# Reshaping a nanobody against GroEL

The target, bacterial molecular chaperone GroEL: MQAARQLRFENLTEIQARTEEIKYYLAEAIKAEKTGKKVEMKKTEEYVIPKELEAKFEEMPQLESSFYKLTPGRQHQYIYHIGQAKRSETRQKRVEKYINQILEGKGMHDK

The starting nanobody: EVQLVESGGGLVQAGGSLRLSCVASGITIDGRLMAWYRQPPGNERDWVATIRKSGTAYADSVKGRFTVSRDNAKNTLYLQMNSLEPEDTATYYCWDYGSGIWGQGTLVTVSS

Co-folded model of the target and the binder:
Amino acid sequence: MQAARQLRFENLTEIQARTEEIKYYLAEAIKAEKTGKKVEMKKTEEYVIPKELEAKFEEMPQLESSFYKLTPGRQHQYIYHIGQAKRSETRQKRVEKYINQILEGKGMHDK
Amino acid sequence: EVQLVESGGGLVQAGGSLRLSCVASGITIDGRLMAWYRQPPGNERDWVATIRKSGTAYADSVKGRFTVSRDNAKNTLYLQMNSLEPEDTATYYCWDYGSGIWGQGTLVTVSS
């Protein structure tokens, strides 16, 4: 079983990205617990791109390709933040706010 | 628990075709945001293709040659790869966005 247990150092960036993803979701769950509200677990098929972001992808195909080139963790941060807004109008404003950052290959918190 | 198992990789000559499969368990893939990524030897993992509930998207390097699809009855994601080039040599990974789970990968080697 030696080959199955080898860890290659060139995969460190990938491991770090997954670790940051997990940390992000754990932190959001802890916040929900502290406020006394239960986080409703979304069904698996509800983890899709918000309609407003999808509409922008259809309008700007370059935005869509730039988005998927981001690391999965960065993609998740955008989708989660945009989707947290309860009103479509707010989700649209969030999409428009981040267009240039996504086109530049940046995560939500990059400046 | 979510598992993704890729298969269908192998050695193929340039110009050839190959279809990769990703069998999911622990989730139902219908309507889910899922993707194929690839990691060329000695390089970082690159995006290949994404399938959304209502559409697909492809990296420029594979457009027109690769097609992502799913068979909901078999709970399986596919990547049809045509007109393969040596630059397509990589380990191909299936990714489920909602769970954050990767498959273990399947190696594709394209010889000239």
């Amino acid at each position: 079983m030696q080959a199955a247990r080898q860890l290659r150092f060139e995969n460190l960036t990938e491991i770090q990205a997954r670790t940051e993803e997990i940390k992000y979701y754990l932190a959001e769950a802890i916040k929900a617990e502290k406020t006394g509200k239960k986080v409703e677990m979304k069904k698996t098929e509800e983890y899709v791109i918000p309609k407003e972001l999808e509409a922008k992808f259809e309008e700007m195909p370059q935005l869509e390709s730039s988005f998927y080139k981001l690391t999965p963790g960065r993609q998740h941060q955008y989708i989660y933040h945009i989707g947290q807004a309860k009103r479509s109008e707010t989700r649209q404003k969030r999409v428009e706010k981040y267009i240039n950052q996504i086109l530049e290959g940046k995560g939500m918190h990059d400046k | 628990e979510v598992q993704l198992v890729e298969s269908g990789g192998g050695l193929v000559q340039a110009g050839g075709s190959l279809r990769l499969s990703c069998v999911a368990s622990g989730i139902t893939i219908d309507g889910r945001l899922m993707a194929w990524y690839r990691q060329p030897p000695g390089n970082e993992r690159d995006w290949v293709a994404t399938i959304r509930k209502s559409g697909t998207a492809y990296a420029d390097s594979v457009k027109g040659r690769f097609t992502v699809s799913r068979d909901n009855a078999k709970n399986t994601l596919y990547l049809q790869m045509n007109s393969l080039e040596p630059e397509d040599t990589a380990t191909y990974y299936c990714w489920d966005y909602g769970s954050g789970i990767w498959g273990q990968g399947t190696l594709v080697t394209v010889s000239s």

The site is largely helical. It offers acidic Glu54 and Glu64, a packing surface along Tyr68, Pro72, His76 and Ile79, and a loop carrying Tyr47 and Ile49. Numbering is sequential along each chain and follows no antibody scheme.

All structures and effects here come from a structural model, so they are plausible predictions that no measurement has confirmed. Each step mutates the parent sequence, meaning the best design so far.

## Step 1: T50F and W95F

The binder's Thr50 (CDR2) rests against target Tyr68, and its Trp95 (CDR3) against target Pro72. What happens with phenylalanine at both?

Prediction: The modelled interaction gets much weaker, with no reliable placement of the binder. Either mutation could be responsible.

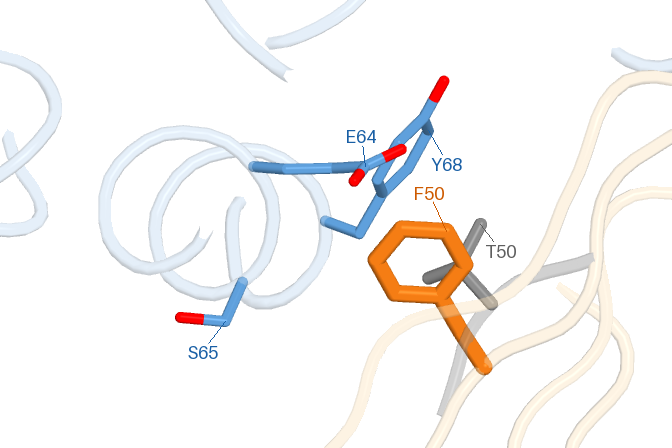
T50F beside target Glu64, Ser65 and Tyr68, with the old side chain gray, the new one orange and target residues blue. These views use one predicted model apiece and draw its polar contacts as dashes; only those that persist from model to model count as bonds in the text.

## Step 2: T50M

How does flexible methionine fare in place of Thr50, against target Tyr68?

Prediction: The modelled interaction weakens, and the pose becomes uncertain. There may be little room for a longer side chain.

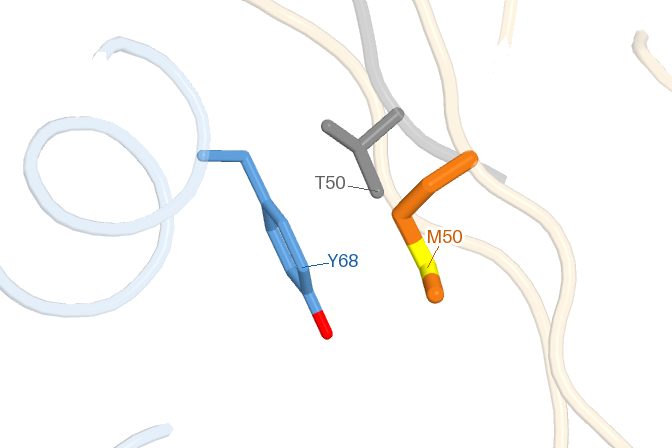
T50M beside target Tyr68.

## Step 3: S99R

Ser99 in CDR3 has no lasting contact with the target. What does a long, positive arginine do?

Prediction: The modelled interaction is essentially unchanged. The binder shifts and Arg99 forms a salt bridge with target Glu45, perhaps only repaying the cost of taking both charges out of water. The mutation is not kept.

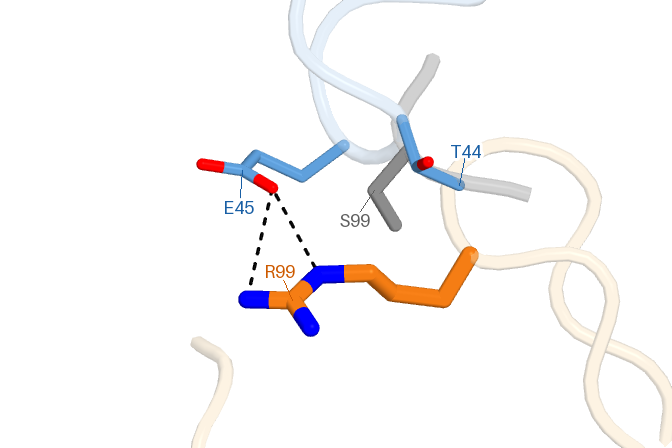
S99R near target Thr44 and Glu45.

## Step 4: I29V and L33Q

In CDR1, Ile29 lacks a steady partner, while Leu33 touches target Ile49. What if they become valine and glutamine?

Prediction: A weaker modelled interaction results, without a dependable pose. Polar glutamine may suit the hydrophobic contact poorly, though neither mutation is tested alone.

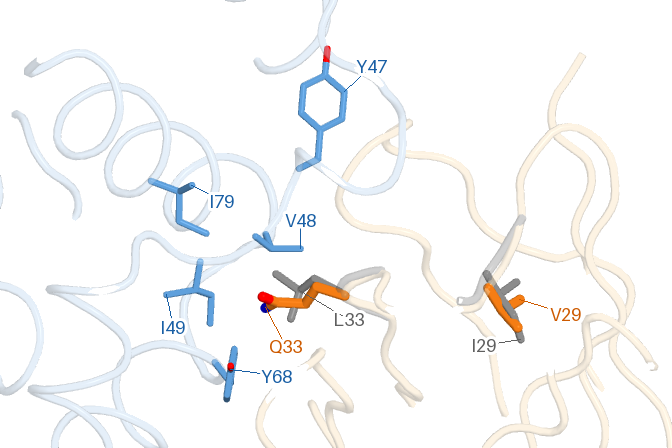
L33Q and I29V overlaid on the parent pose, with target Tyr47, Ile49 and Tyr68.

## Step 5: Y97G

Tyr97 in CDR3 lies against target Gln75, His76 and Ile79, and hydrogen-bonds to the His76 backbone. What does glycine do here?

Prediction: The modelled interaction becomes far weaker, and no clear pose emerges. Losing the side chain probably leaves this patch uncovered and loosens the loop.

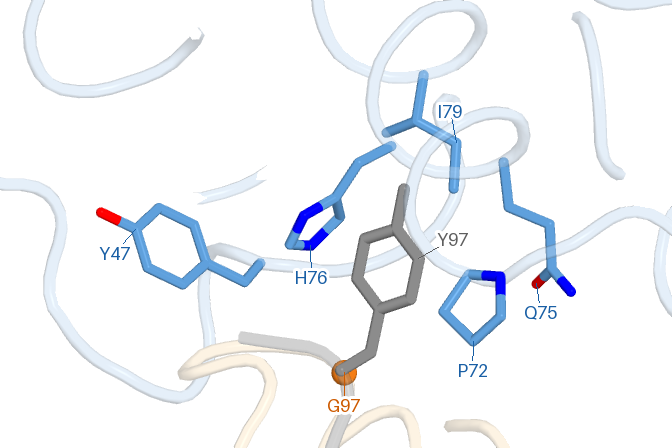
Y97G overlaid on the parent pose, with target Gln75, His76 and Ile79.

## Step 6: S54H and G98R

The binder's Ser54 (CDR2) hydrogen-bonds to target Glu54, and its Gly98 (CDR3) grazes target Tyr47. How do histidine and arginine compare?

Prediction: The modelled interaction gets weaker, leaving the placement unresolved. A disturbed hydrogen bond or crowding near the target loop could explain it.

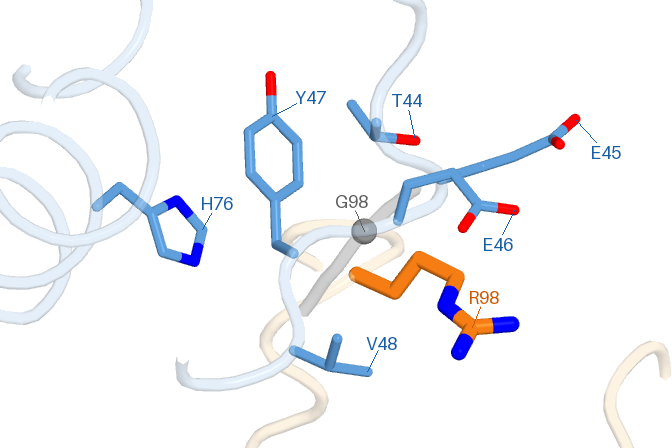
G98R near target Glu45, Glu46 and Tyr47.

## Step 7: T28P and T50F

Thr28 in CDR1 makes no consistent contact, while binder Thr50 meets target Tyr68. What comes of proline and phenylalanine?

Prediction: The pair greatly weakens the modelled interaction and gives no trustworthy pose. T50F, shared with step 1, is the likelier cause but is not isolated.

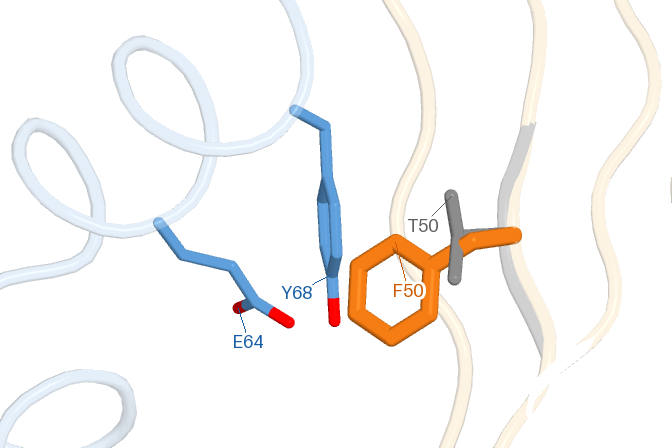
T50F overlaid on the parent pose, with target Glu64 and Tyr68.

## Step 8: T50W

Aromatic rings can stack. What if tryptophan alone replaces Thr50 against target Tyr68?

Prediction: The modelled interaction is much weaker, and the binder cannot be placed reliably. Limited space probably outweighs any chance to stack.

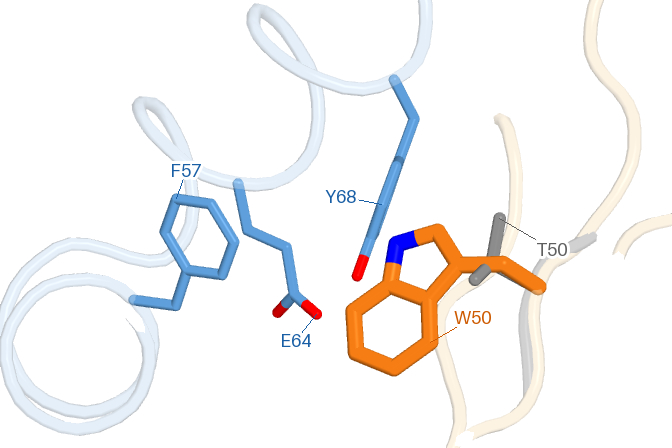
T50W overlaid on the parent pose, with target Phe57, Glu64 and Tyr68.

## Step 9: G98I

Binder Gly98 only brushes target Tyr47. What does a branched, hydrophobic isoleucine change?

Prediction: The modelled interaction stays about level. The pose shifts and Ile98 reaches target Thr44, apparently without net benefit, so the parent sequence stands.

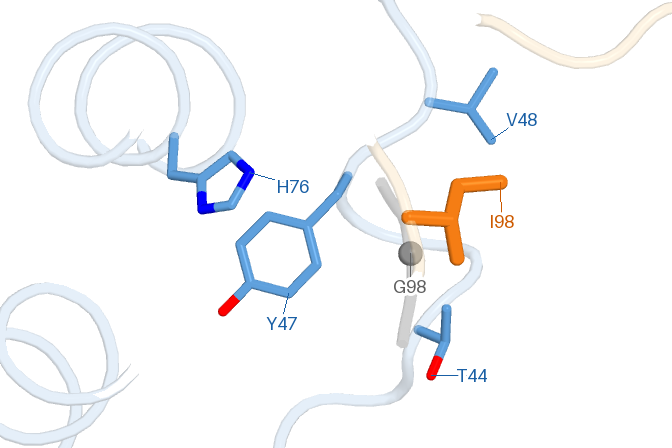
G98I near target Thr44 and Tyr47.

## Step 10: A57F and Y97L

Ala57 in CDR2 touches target Glu64 and Tyr68, while binder Tyr97 covers target Gln75, His76 and Ile79. What if they become phenylalanine and leucine?

Prediction: The modelled interaction gets much stronger, and both mutations enter the parent sequence. In a shifted pose, binder Phe57 presents a larger surface to the same partners. Leu97 nestles against target Tyr47 and Ile79, its backbone hydrogen-bonding to His76.

Binder Gly98 gains a backbone-to-backbone hydrogen bond with target Tyr47, Arg32 a salt bridge with target Glu46, and Trp95 contact with target His76. Losses include binder Ser54's hydrogen bond. A better fit across both patches is plausible, but the credit cannot be divided.

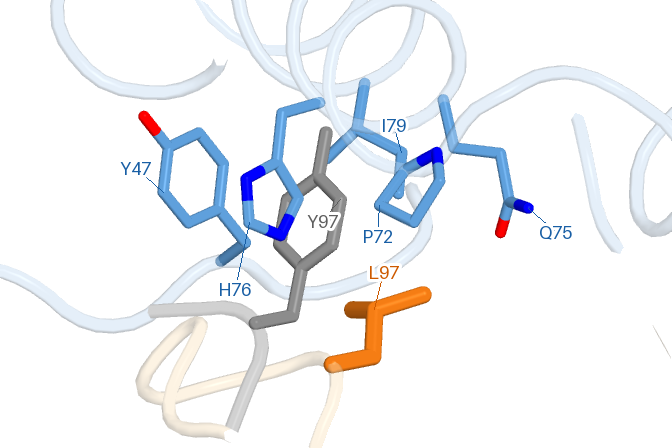
Y97L among target Tyr47, His76 and Ile79.

## Step 11: T50I and G98W

Binder Thr50 sits against target Tyr68, and Gly98 now bonds to the backbone of target Tyr47. How do isoleucine and tryptophan fare?

Prediction: The modelled interaction weakens sharply, with no convincing pose. Added bulk at either position could obstruct a close approach.

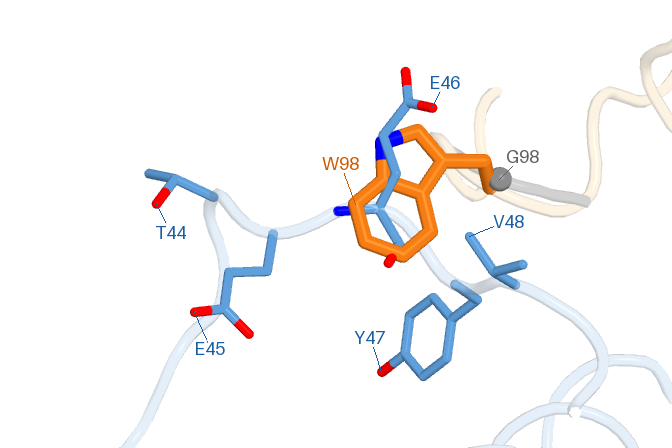
G98W overlaid on the parent pose, with target Thr44 through Val48.

## Step 12: K53G

Lys53 in CDR2 has no steady hold on the target. What follows from removing its side chain?

Prediction: The modelled interaction gets stronger, and K53G is carried forward. Gly53 has no regular partner either, but binder Leu97 gains packing with target His76, while Leu33 leaves target Ile49. These contacts do not clearly explain the gain; glycine may let the loop relax.

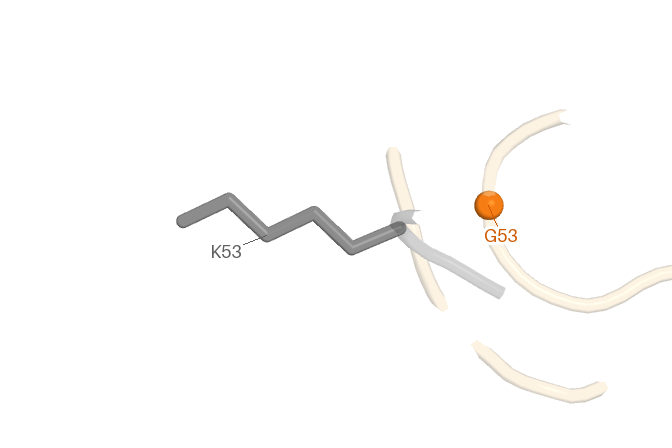
K53G, with no target residue close enough to draw.

## Step 13: F57A and L97F

Binder Phe57 meets target Glu64 and Tyr68, and Leu97 meets target Tyr47, His76 and Ile79. What if alanine returns at 57 and phenylalanine occupies 97?

Prediction: A far weaker modelled interaction follows. Both positions keep their partners and Phe97 adds target Gln75, but the binder shifts and Gly98 loses its backbone bond. Less buried surface at 57 or an awkward ring at 97 may be responsible.

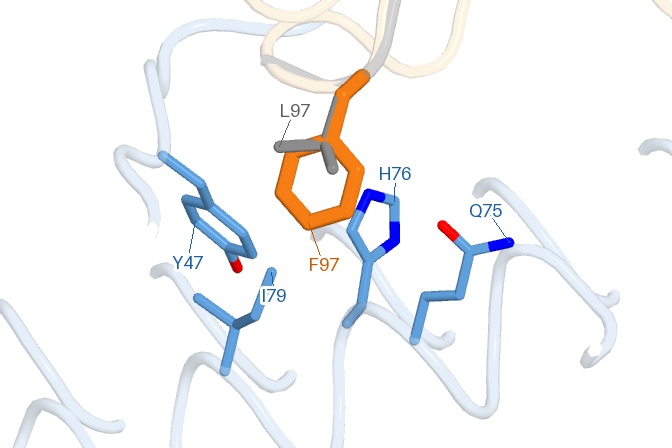
L97F with target Tyr47, Gln75, His76 and Ile79, the old binder overlaid on the new pose.

## Step 14: F57I and L97I

With binder Phe57 and Leu97 on those same patches, what does isoleucine at both do?

Prediction: The modelled interaction gets much weaker. As the pose shifts, Ile57 adds target Ser65, while Ile97 keeps its backbone bond but packs only against target Ile79. Shape seems to matter beyond hydrophobicity, at one position or both.

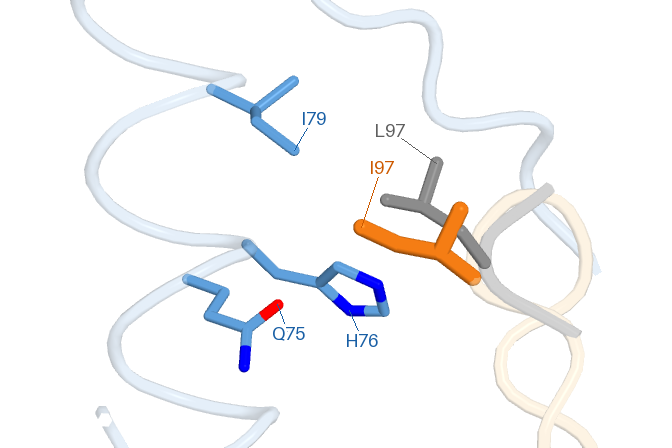
L97I with target Gln75, His76 and Ile79, the old binder overlaid on the new pose.

## Step 15: L33P

Leu33 in CDR1 now leans on target Tyr68. What happens with proline, which restricts the backbone?

Prediction: The modelled interaction strengthens, and L33P joins the parent sequence. The pose adjusts, Pro33 contacts target Ile49, and binder Arg52 gains a salt bridge with target Glu58. Proline may steady the loop while supplying a nonpolar surface that glutamine would not.

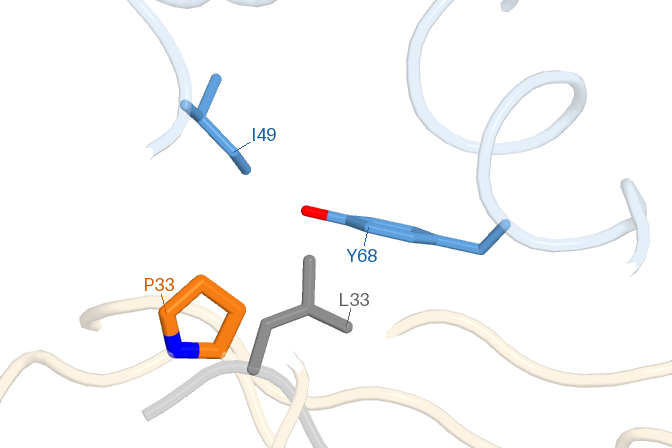
L33P near target Ile49 and Tyr68.

## Step 16: L97S

Binder Leu97 lies against target Tyr47, His76 and Ile79. How does small, polar serine compare?

Prediction: The modelled interaction is far weaker, and the pose is in doubt. Like glycine earlier, serine probably cannot fill this largely hydrophobic patch.

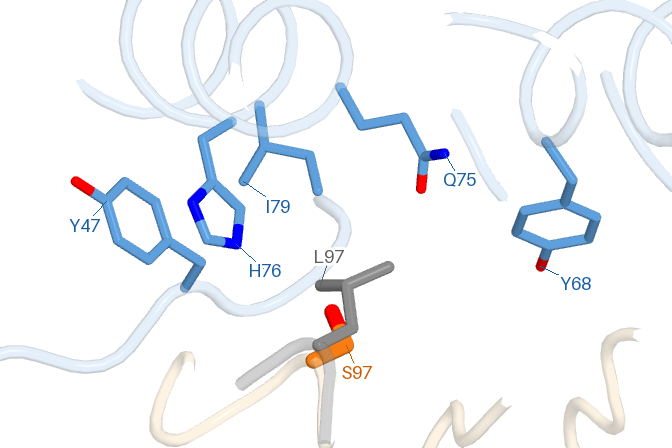
L97S overlaid on the parent pose, with target Tyr47, His76 and Ile79.

## Step 17: G98R

Binder Gly98 pairs its backbone with that of target Tyr47, near the target's acidic Glu45 and Glu46. What does arginine alone do?

Prediction: It makes the modelled interaction much weaker, with no dependable placement. A long side chain may disrupt the backbone pairing. Isoleucine was tolerated here, but before that bond had formed.

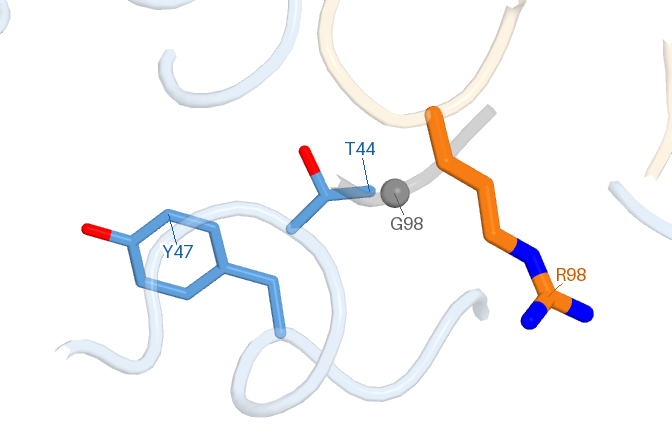
G98R near target Thr44 and Tyr47.

## What this target wants from a binder

The best design carries L33P, K53G, A57F and Y97L. Its modelled interaction is much stronger than the starting nanobody's, and its interface is predicted with confidence.

Its sequence: EVQLVESGGGLVQAGGSLRLSCVASGITIDGRPMAWYRQPPGNERDWVATIRGSGTFYADSVKGRFTVSRDNAKNTLYLQMNSLEPEDTATYYCWDLGSGIWGQGTLVTVSS

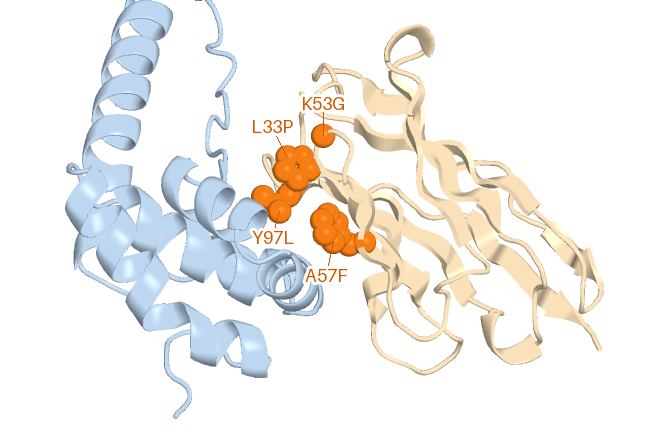
The final complex, with the target pale blue, the binder pale orange and side chains that differ from the start as orange spheres.

The predictions favor well-fitted hydrophobic side chains on two patches: binder Phe57 against target Glu64, Ser65 and Tyr68, together with binder Leu97 against target Tyr47, His76 and Ile79. Between them, the binder's Tyr37, Trp95 and Trp102 gather around target Pro72, and its Trp47 covers target Tyr68 and Lys69. Positive charges meet the acidic regions, binder Arg32 pairing with target Glu46 and binder Arg52 with target Glu54, Glu58 and Glu64. These supporting aromatics and arginines are not tested individually.

The predictions also favor compact binder residues: Thr50 against target Tyr68, Pro33 against target Ile49, Gly98 along the target's loop backbone, and Gly53 within CDR2. They argue against bulk at binder position 50, glycine or serine at 97, and arginine at 98. An extra contact alone, as with Arg99 or Ile98, need not strengthen the modelled interaction.